# Designing a nanobody against HypA

Our target is the hydrogenase maturation factor HypA from Thermoproteota: MHETSIALSILAAVEDVFRSTPGARRVEKIRIRVGMLSLVDPEALRFALSVVSRDTPAENAEVEIETVRPRFRCPHCGYEWEVGDEDVKRIADDPMLATLVHIHPDVVVKYLRCPRCGSTDVEIVEGKGVVLHSVVIETDEEKG

Our starting nanobody, numbered sequentially along its chain, is: EVQLVESGGGLVQAGGSLRLSCVASGITVRGRRMAWYRQPPGNERDWVATIDGDDTYYADSVKGRFTVSRDNAKNTLYLQMNSLEPEDTATYYCWDIDLDIWGQGTLVTVSS

Predicted complex (target, then binder):
């Protein structure tokens, strides 16, 4: 299951932060950004994290997940934009294209054009992957 | 830290074979959605192959010649490249799709 493997990867990163934090007692909060092009279900990821974090310092940590819309850039004219409703509809209405996005999400740019200059050279700036954004660590030390 | 490290690139004559390796650390490769991409000199990075669980997918230009696989015990993704052509010359990258993490790449040069 993709979400379980991702959860283990996130937990490993969280544990690295924990171990490197002087006086760390537990993980209070985990903030995660989920790119829409990852096709990862945020609620499935949340559940997977609750399971894999058992008996670790991250057990019962509050999990905050932000879903990130795809953003694109035209390298020819510099224009940046977010995915539009027409682009979403085009992908959703074509089962072949939806499957291709699953297999290699970068392919989505081949079906886009810059809305400003019409260029077929499009880059993905944001909206891929699942990224640990930040970790809030409880410590037992007072400012001293 | 999650890292992907490619190896196995080098100089090979046309018609030859190479096997590329992508060793993962900080994650396990089991069941993950992972891919190989390549960047020919002076060109954009192009998709080569994807493995998702036990399912494999290939770009038309490499289908029948390249095989992606994984060895969970060695935590390694492989790309077996057969019948190499000069057009296969590129830096080959391993990509963990879900985490959007790339390796540093390994150069393959195919001479005529």
């Amino acid at each position: 299951m993709h979400e379980t493997s991702i959860a283990l990867s996130i937990l490993a990163a969280v544990e690295d932060v924990f171990r490197s934090t002087p006086g760390a007692r537990r993980v209070e909060k985990i903030r995660i950004r989920v790119g829409m092009l990852s096709l990862v279900d945020p609620e499935a990821l949340r559940f997977a994290l609750s399971v894999v974090s058992r008996d670790t310092p991250a057990e019962n940590a509050e999990v905050e997940i932000e879903t990130v819309r795809p953003r694109f850039r035209c390298p020819h004219c510099g224009y940046e934009w977010e995915v539009g409703d027409e682009d979403v509809k085009r992908i959703a209405d074509d089962p072949m294209l939806a499957t291709l996005v699953h297999i290699h999400p970068d392919v989505v740019v081949k079906y886009l054009r810059c809305p400003r200059c019409g260029s077929t050279d499009v880059e993905i700036v944001e909206g891929k992957g699942v990224v640990l954004h930040s970790v809030v660590i409880e410590t037992d030390e007072e400012k001293g | 830290e999650v890292q992907l490290v490619e190896s196995g690139g080098g100089l090979v004559q046309a018609g030859g074979s190479l096997r590329l390796s992508c060793v993962a650390s900080g994650i396990t490769v089991r069941g993950r959605r992972m891919a190989w991409y390549r960047q020919p000199p002076g060109n954009e990075r192009d998709w080569v192959a994807t493995i998702d669980g036990d399912d494999t997918y290939y770009a038309d230009s490499v289908k029948g010649r390249f095989t992606v696989s994984r060895d969970n015990a060695k935590n390694t993704l492989y790309l077996q490249m057969n019948s190499l052509e000069p057009e296969d010359t590129a830096t080959y990258y391993c990509w963990d799709i879900d985490l959007d993490i790339w390796g540093q790449g390994t150069l393959v040069t195919v001479s005529s």

Every structure and binding effect here is computed, not measured.

## Trial 1

We begin with G31→D + R33→T + M34→L + D100→N, and predicted affinity decreases sharply. No reliable pose emerges. In the starting binder, R33 in CDR1 hydrogen-bonds to target S38 and H102, while D100 in CDR3 forms a salt bridge with target K128. Threonine is short and asparagine uncharged, so those two are likelier culprits than the substitutions at 31 and 34, which had little or no contact to lose.

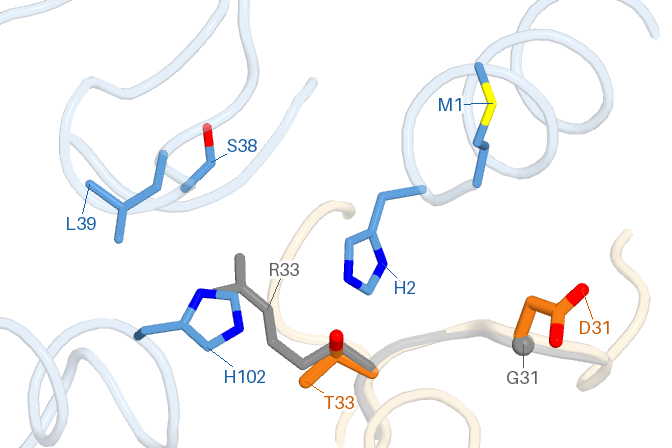
R33→T and G31→D, overlaid on the earlier pose near target H2, S38 and H102, with old side chains gray, new ones orange and target residues blue. These views use one predicted model apiece and draw its polar contacts as dashes; the discussion ignores those that don't recur across predictions.

## Trial 2

Back on the starting design, R33→A + D100→T is predicted to bind far worse. The model cannot place it with confidence. Alanine has no side-chain hydrogen bonds to offer target H102, and threonine no charge for target K128. Either loss could be responsible.

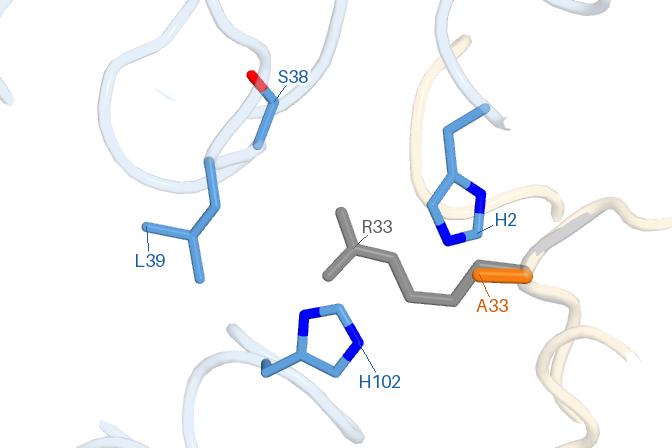
R33→A, overlaid on the earlier pose near target S38 and H102.

## Trial 3

With R32→V + R33→I + D52→N + I97→F, predicted binding is much weaker. Again the pose is uncertain. The binder's two CDR1 arginines hydrogen-bonded to target S5, S38 and H102, and D52 in CDR2 to target H2 and H102. Stripping back this polar network plausibly hurts, and it obscures any effect of phenylalanine in CDR3.

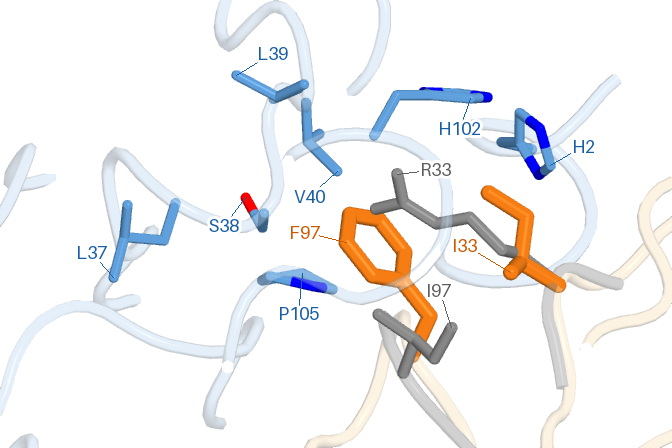
I97→F and R33→I, overlaid on the earlier pose near target S38, H102 and P105.

## Trial 4

G31→D + I97→Y is predicted to bind better and becomes the running best. Look at CDR3. The isoleucine rested against target P105 alone. The tyrosine lies against target S38, H102 and P105, and hydrogen-bonds to the backbone of target L37 and V101. Elsewhere, binder Y37 gains a hydrogen bond to target D106, while binder W95 loses contact with target K128.

Position 31 only grazes target H2, before and after. So a ring with a polar tip at 97 is the likelier source of the gain, though it is not tested alone.

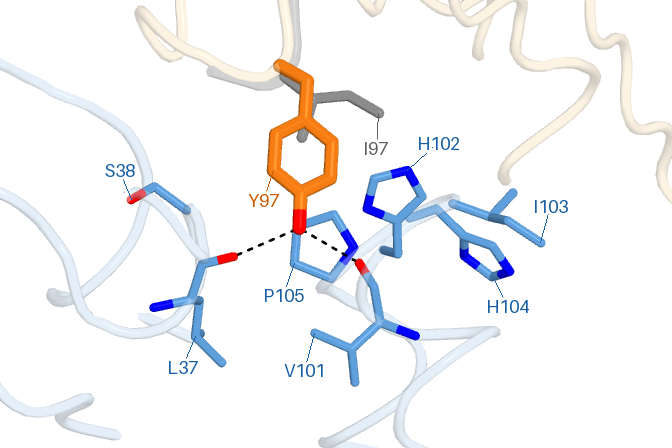
I97→Y among target L37, S38, V101, H102 and P105.

## Trial 5

Next comes Y57→W + D98→G, and predicted affinity falls steeply. In the running best, Y57 in CDR2 leans on target I103, while D98 in CDR3 touches target I6 and pairs its backbone with target V130. Tryptophan could keep the packing and glycine the backbone bond, so the old contacts don't readily explain why no dependable pose is found.

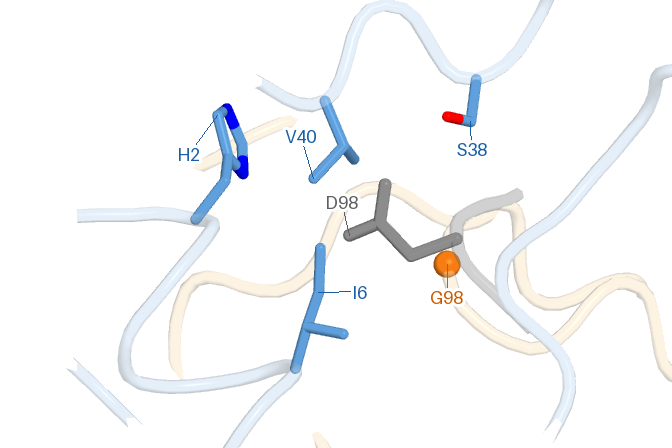
D98→G, overlaid on the earlier pose near target H2 and I6.

## Trial 6

For R30→Q + D31→L + Y97→L + L99→Y, predicted binding is far weaker. We get no trustworthy complex. Binder positions 30, 31 and 99 only brushed the target, so suspicion falls on 97, where leucine cannot supply tyrosine's hydrogen bonds to the target backbone. Added bulk at 99 may also matter.

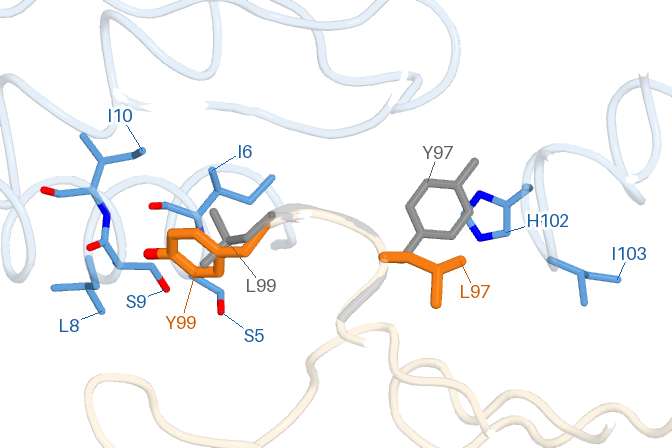
Y97→L and L99→Y, overlaid on the earlier pose near target I6, S9 and H102.

## Trial 7

G53→P + Y97→F is predicted to bind much worse. Its placement is unresolved. Phenylalanine keeps the ring but lacks the hydroxyl, suggesting that the bonds to target L37 and V101 matter. But be careful: although binder G53 had no steady contact, proline could distort CDR2.

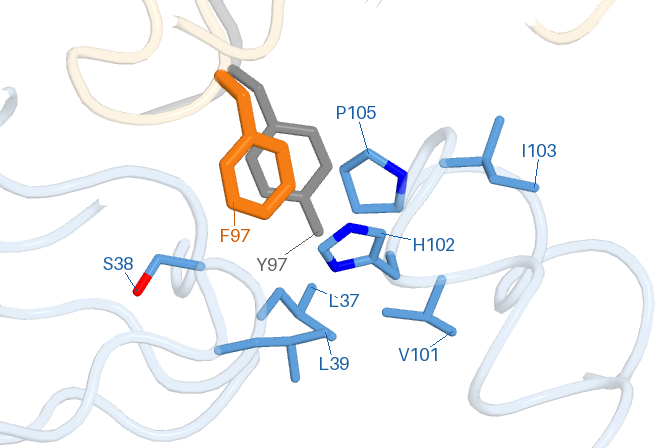
Y97→F, overlaid on the earlier pose near target L37, V101 and P105.

## Trial 8

T50→I + D100→S brings a large decrease in predicted affinity. No convincing pose remains. T50 in CDR2 both rests against target I103 and hydrogen-bonds to its backbone, and isoleucine's side chain could do only the first. Serine at 100 also gives up the charge facing target K128, so we have two suspects.

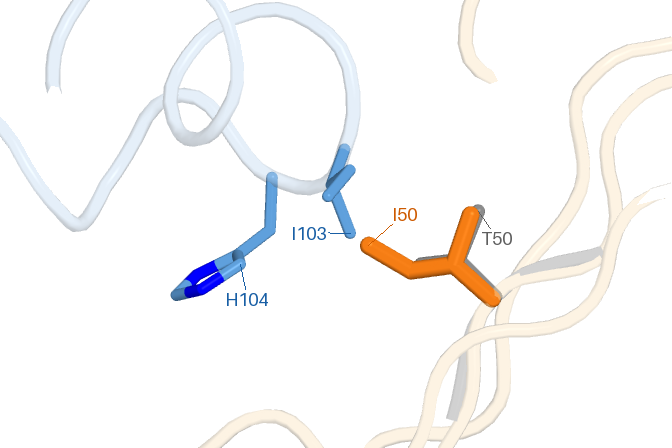
T50→I, overlaid on the earlier pose near target I103 and H104.

## Trial 9

With M34→L + G53→D + Y57→W + D98→G, predicted binding is stronger, and we have a new running best. The binder's larger ring at 57 now covers target H102 as well as I103. G98 gives up contact with target I6 but keeps the backbone bond to target V130. Binder R32 now lies against target S5 and I6, while binder R33 loses its bonds to the target backbone.

Remember that the substitutions at 57 and 98 fared poorly in trial 5. The difference is therefore M34→L, G53→D or both. Yet L34 has no steady target contact and D53 merely skims target H2, so the effect may be indirect, perhaps through loop shape.

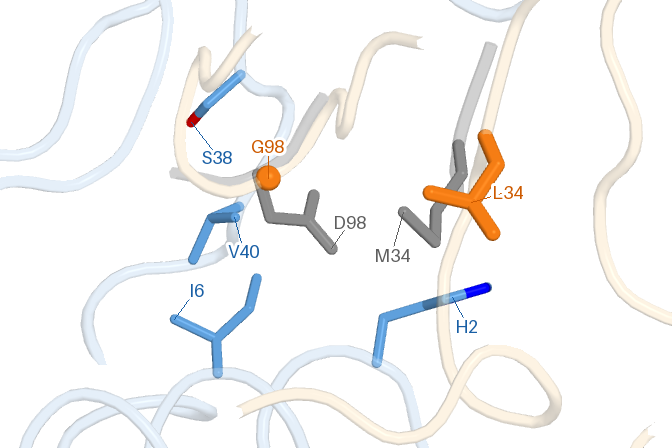
D98→G and M34→L, with target H2, I6, S38 and V40.

## Trial 10

From this design, R33→Y + Y97→W is predicted to bind far worse. The model settles on no firm pose. Binder R33 still hydrogen-bonded to target H102, and binder Y97 fitted beside that same histidine. Bulky new rings may crowd this spot, and tryptophan cannot put a donor where tyrosine's hydroxyl was.

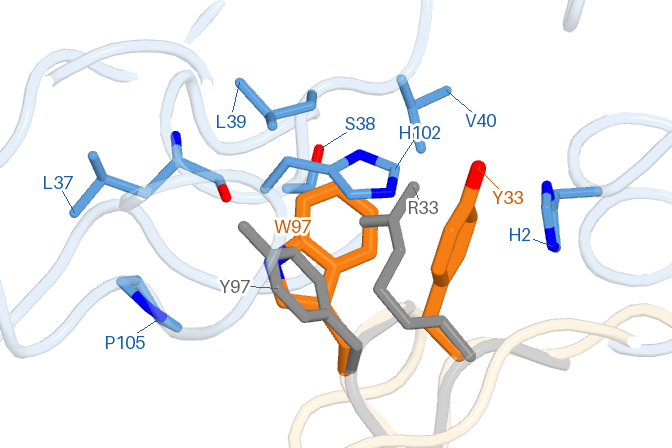
Y97→W and R33→Y, overlaid on the earlier pose near target S38, H102 and P105.

## Trial 11

Predicted affinity decreases greatly with Y97→D + D100→T. The pose is again unreliable. Aspartate at 97 lacks a ring to lay on target P105 and would pair poorly with backbone carbonyls. Threonine at 100 cannot keep the salt bridge to target K128. Both may contribute.

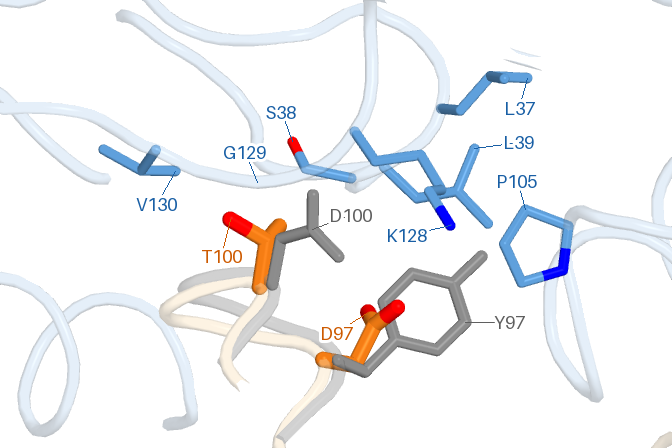
Y97→D and D100→T, overlaid on the earlier pose near target L37, P105 and K128.

## Trial 12

I27→L + D31→E + D52→E + G98→S is predicted to bind worse, though less dramatically. Here we have a pose to read. Binder D52 bridged target H2 and H102, but the longer glutamate bonds only to H102. Binder S98 picks up a hydrogen bond to target H2 and contact with I6, and binder E1 gains a backbone bond to target D16. Positions 27 and 31 in CDR1 stay peripheral.

So new contacts need not mean improvement. Breaking the bridge between the histidines may outweigh them, though the four substitutions cannot be separated.

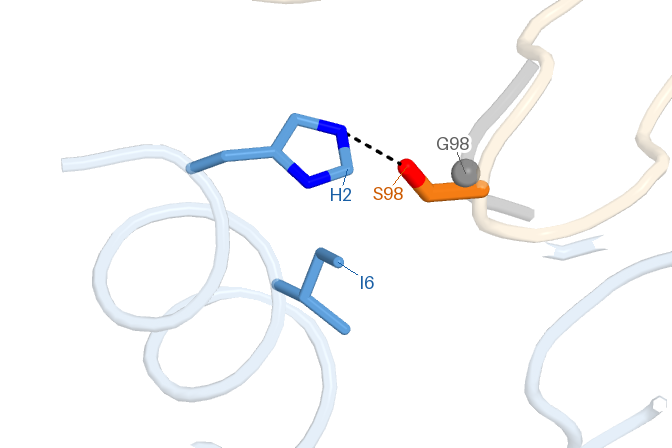
G98→S beside target H2 and I6.

## Trial 13

With D52→Y + D100→W, predicted binding is much weaker. No credible arrangement is found. Two small acids on the binder, one bonded to target H2 and H102 and the other to target K128, become large neutral rings. Lost polar pairing and crowding are both plausible causes.

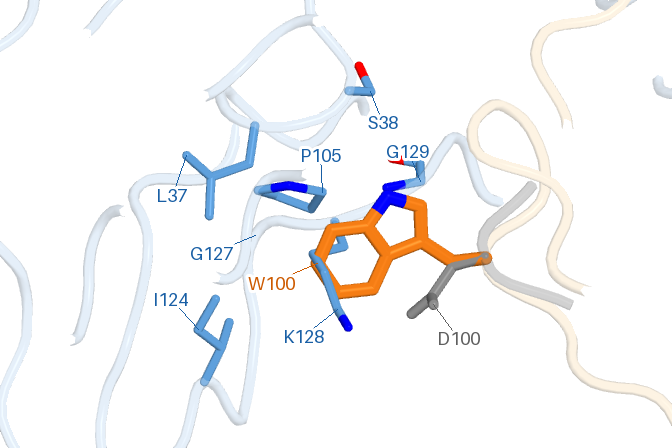
D100→W, overlaid on the earlier pose near target P105, K128 and G129.

## Trial 14

Y97→R + D100→S is predicted to bind far worse. The complex is poorly defined. Arginine can donate hydrogen bonds, but may not match tyrosine's fit against target S38 and P105. The pair also makes CDR3 more positive near target K128, which could be unfavorable.

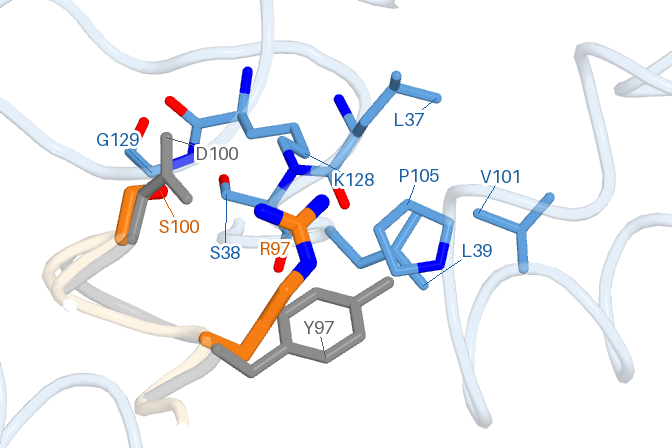
Y97→R and D100→S, overlaid on the earlier pose near target S38, P105 and K128.

## Trial 15

For D52→T + Y97→P, predicted affinity drops a long way. The binder has no assured position. Threonine probably cannot span target H2 and H102, while proline removes the tyrosine's ring and hydroxyl and constrains the CDR3 backbone.

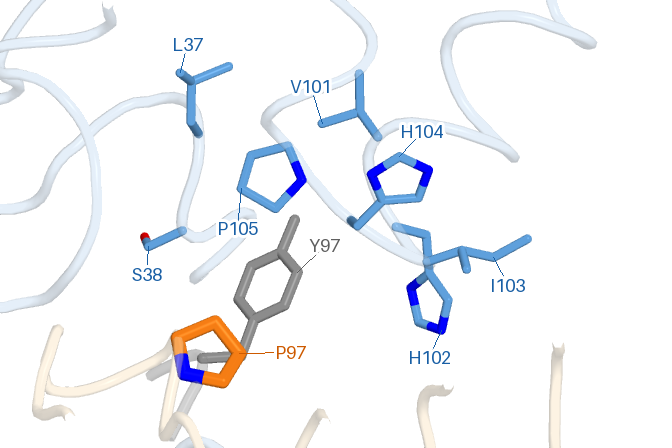
Y97→P, overlaid on the earlier pose near target L37, V101 and P105.

## Trial 16

T28→D + R30→E is predicted to bind better and takes over as the running best. Neither CDR1 position has a steady target contact, before or after, so direct contacts don't explain the gain. The loop becomes more negative, which might alter its shape or its longer-range electrostatics.

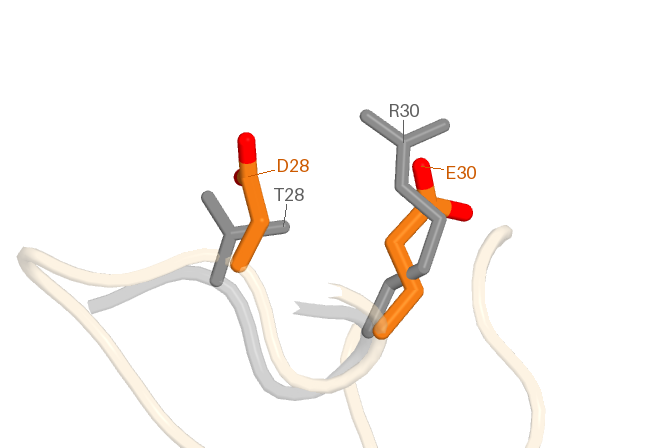
T28→D and R30→E, with no target residue close enough to be drawn.

## What this target wants

The best design overall carries the substitutions from trials 4, 9 and 16. It has a confidently modelled interface and is predicted to bind far better than the start.

Its sequence is: EVQLVESGGGLVQAGGSLRLSCVASGIDVEDRRLAWYRQPPGNERDWVATIDDDDTWYADSVKGRFTVSRDNAKNTLYLQMNSLEPEDTATYYCWDYGLDIWGQGTLVTVSS

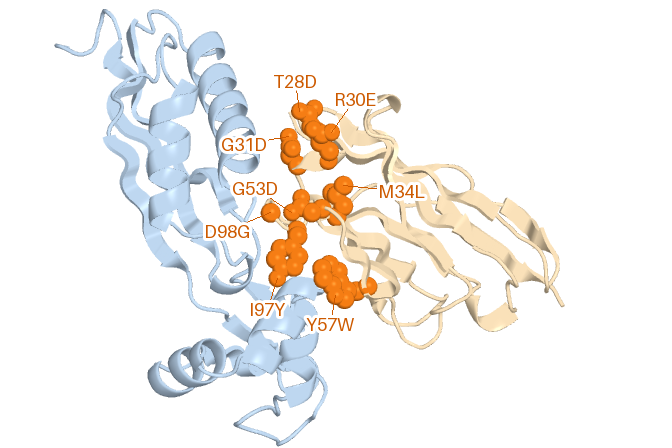
The final complex, with the target pale blue, the binder pale orange and side chains that differ from the start as orange spheres.

So what do the predictions favor? In CDR3, they favor tyrosine at 97, its ring against target S38 and P105 and its tip bonded to the backbone of target L37 and V101. Beside it, binder G98 pairs with the backbone of target V130, L99 rests on that valine, and an acid at 100 meets target K128.

Around target H2 and H102, they favor polar groups with the right reach: arginine at binder position 33 and aspartate at 52. Binder R32 adds hydrogen bonds to target S5 and S9. The target's stretch from H102 to D106 takes aromatic cover from binder W57 and W95 and from framework W47 and Y37, with binder T50 bonding to the backbone of target I103. At the margins, acids at 28, 30, 31 and 53 and leucine at 34 accompany the gains, for reasons that remain unclear.

The predictions argue against replacing binder R33, D52, Y97 or D100, and more tentatively T50. Even similar side chains appear in losing variants. But every trial changes several residues, and trials 5 and 9 show that the same substitutions can fare very differently with different partners.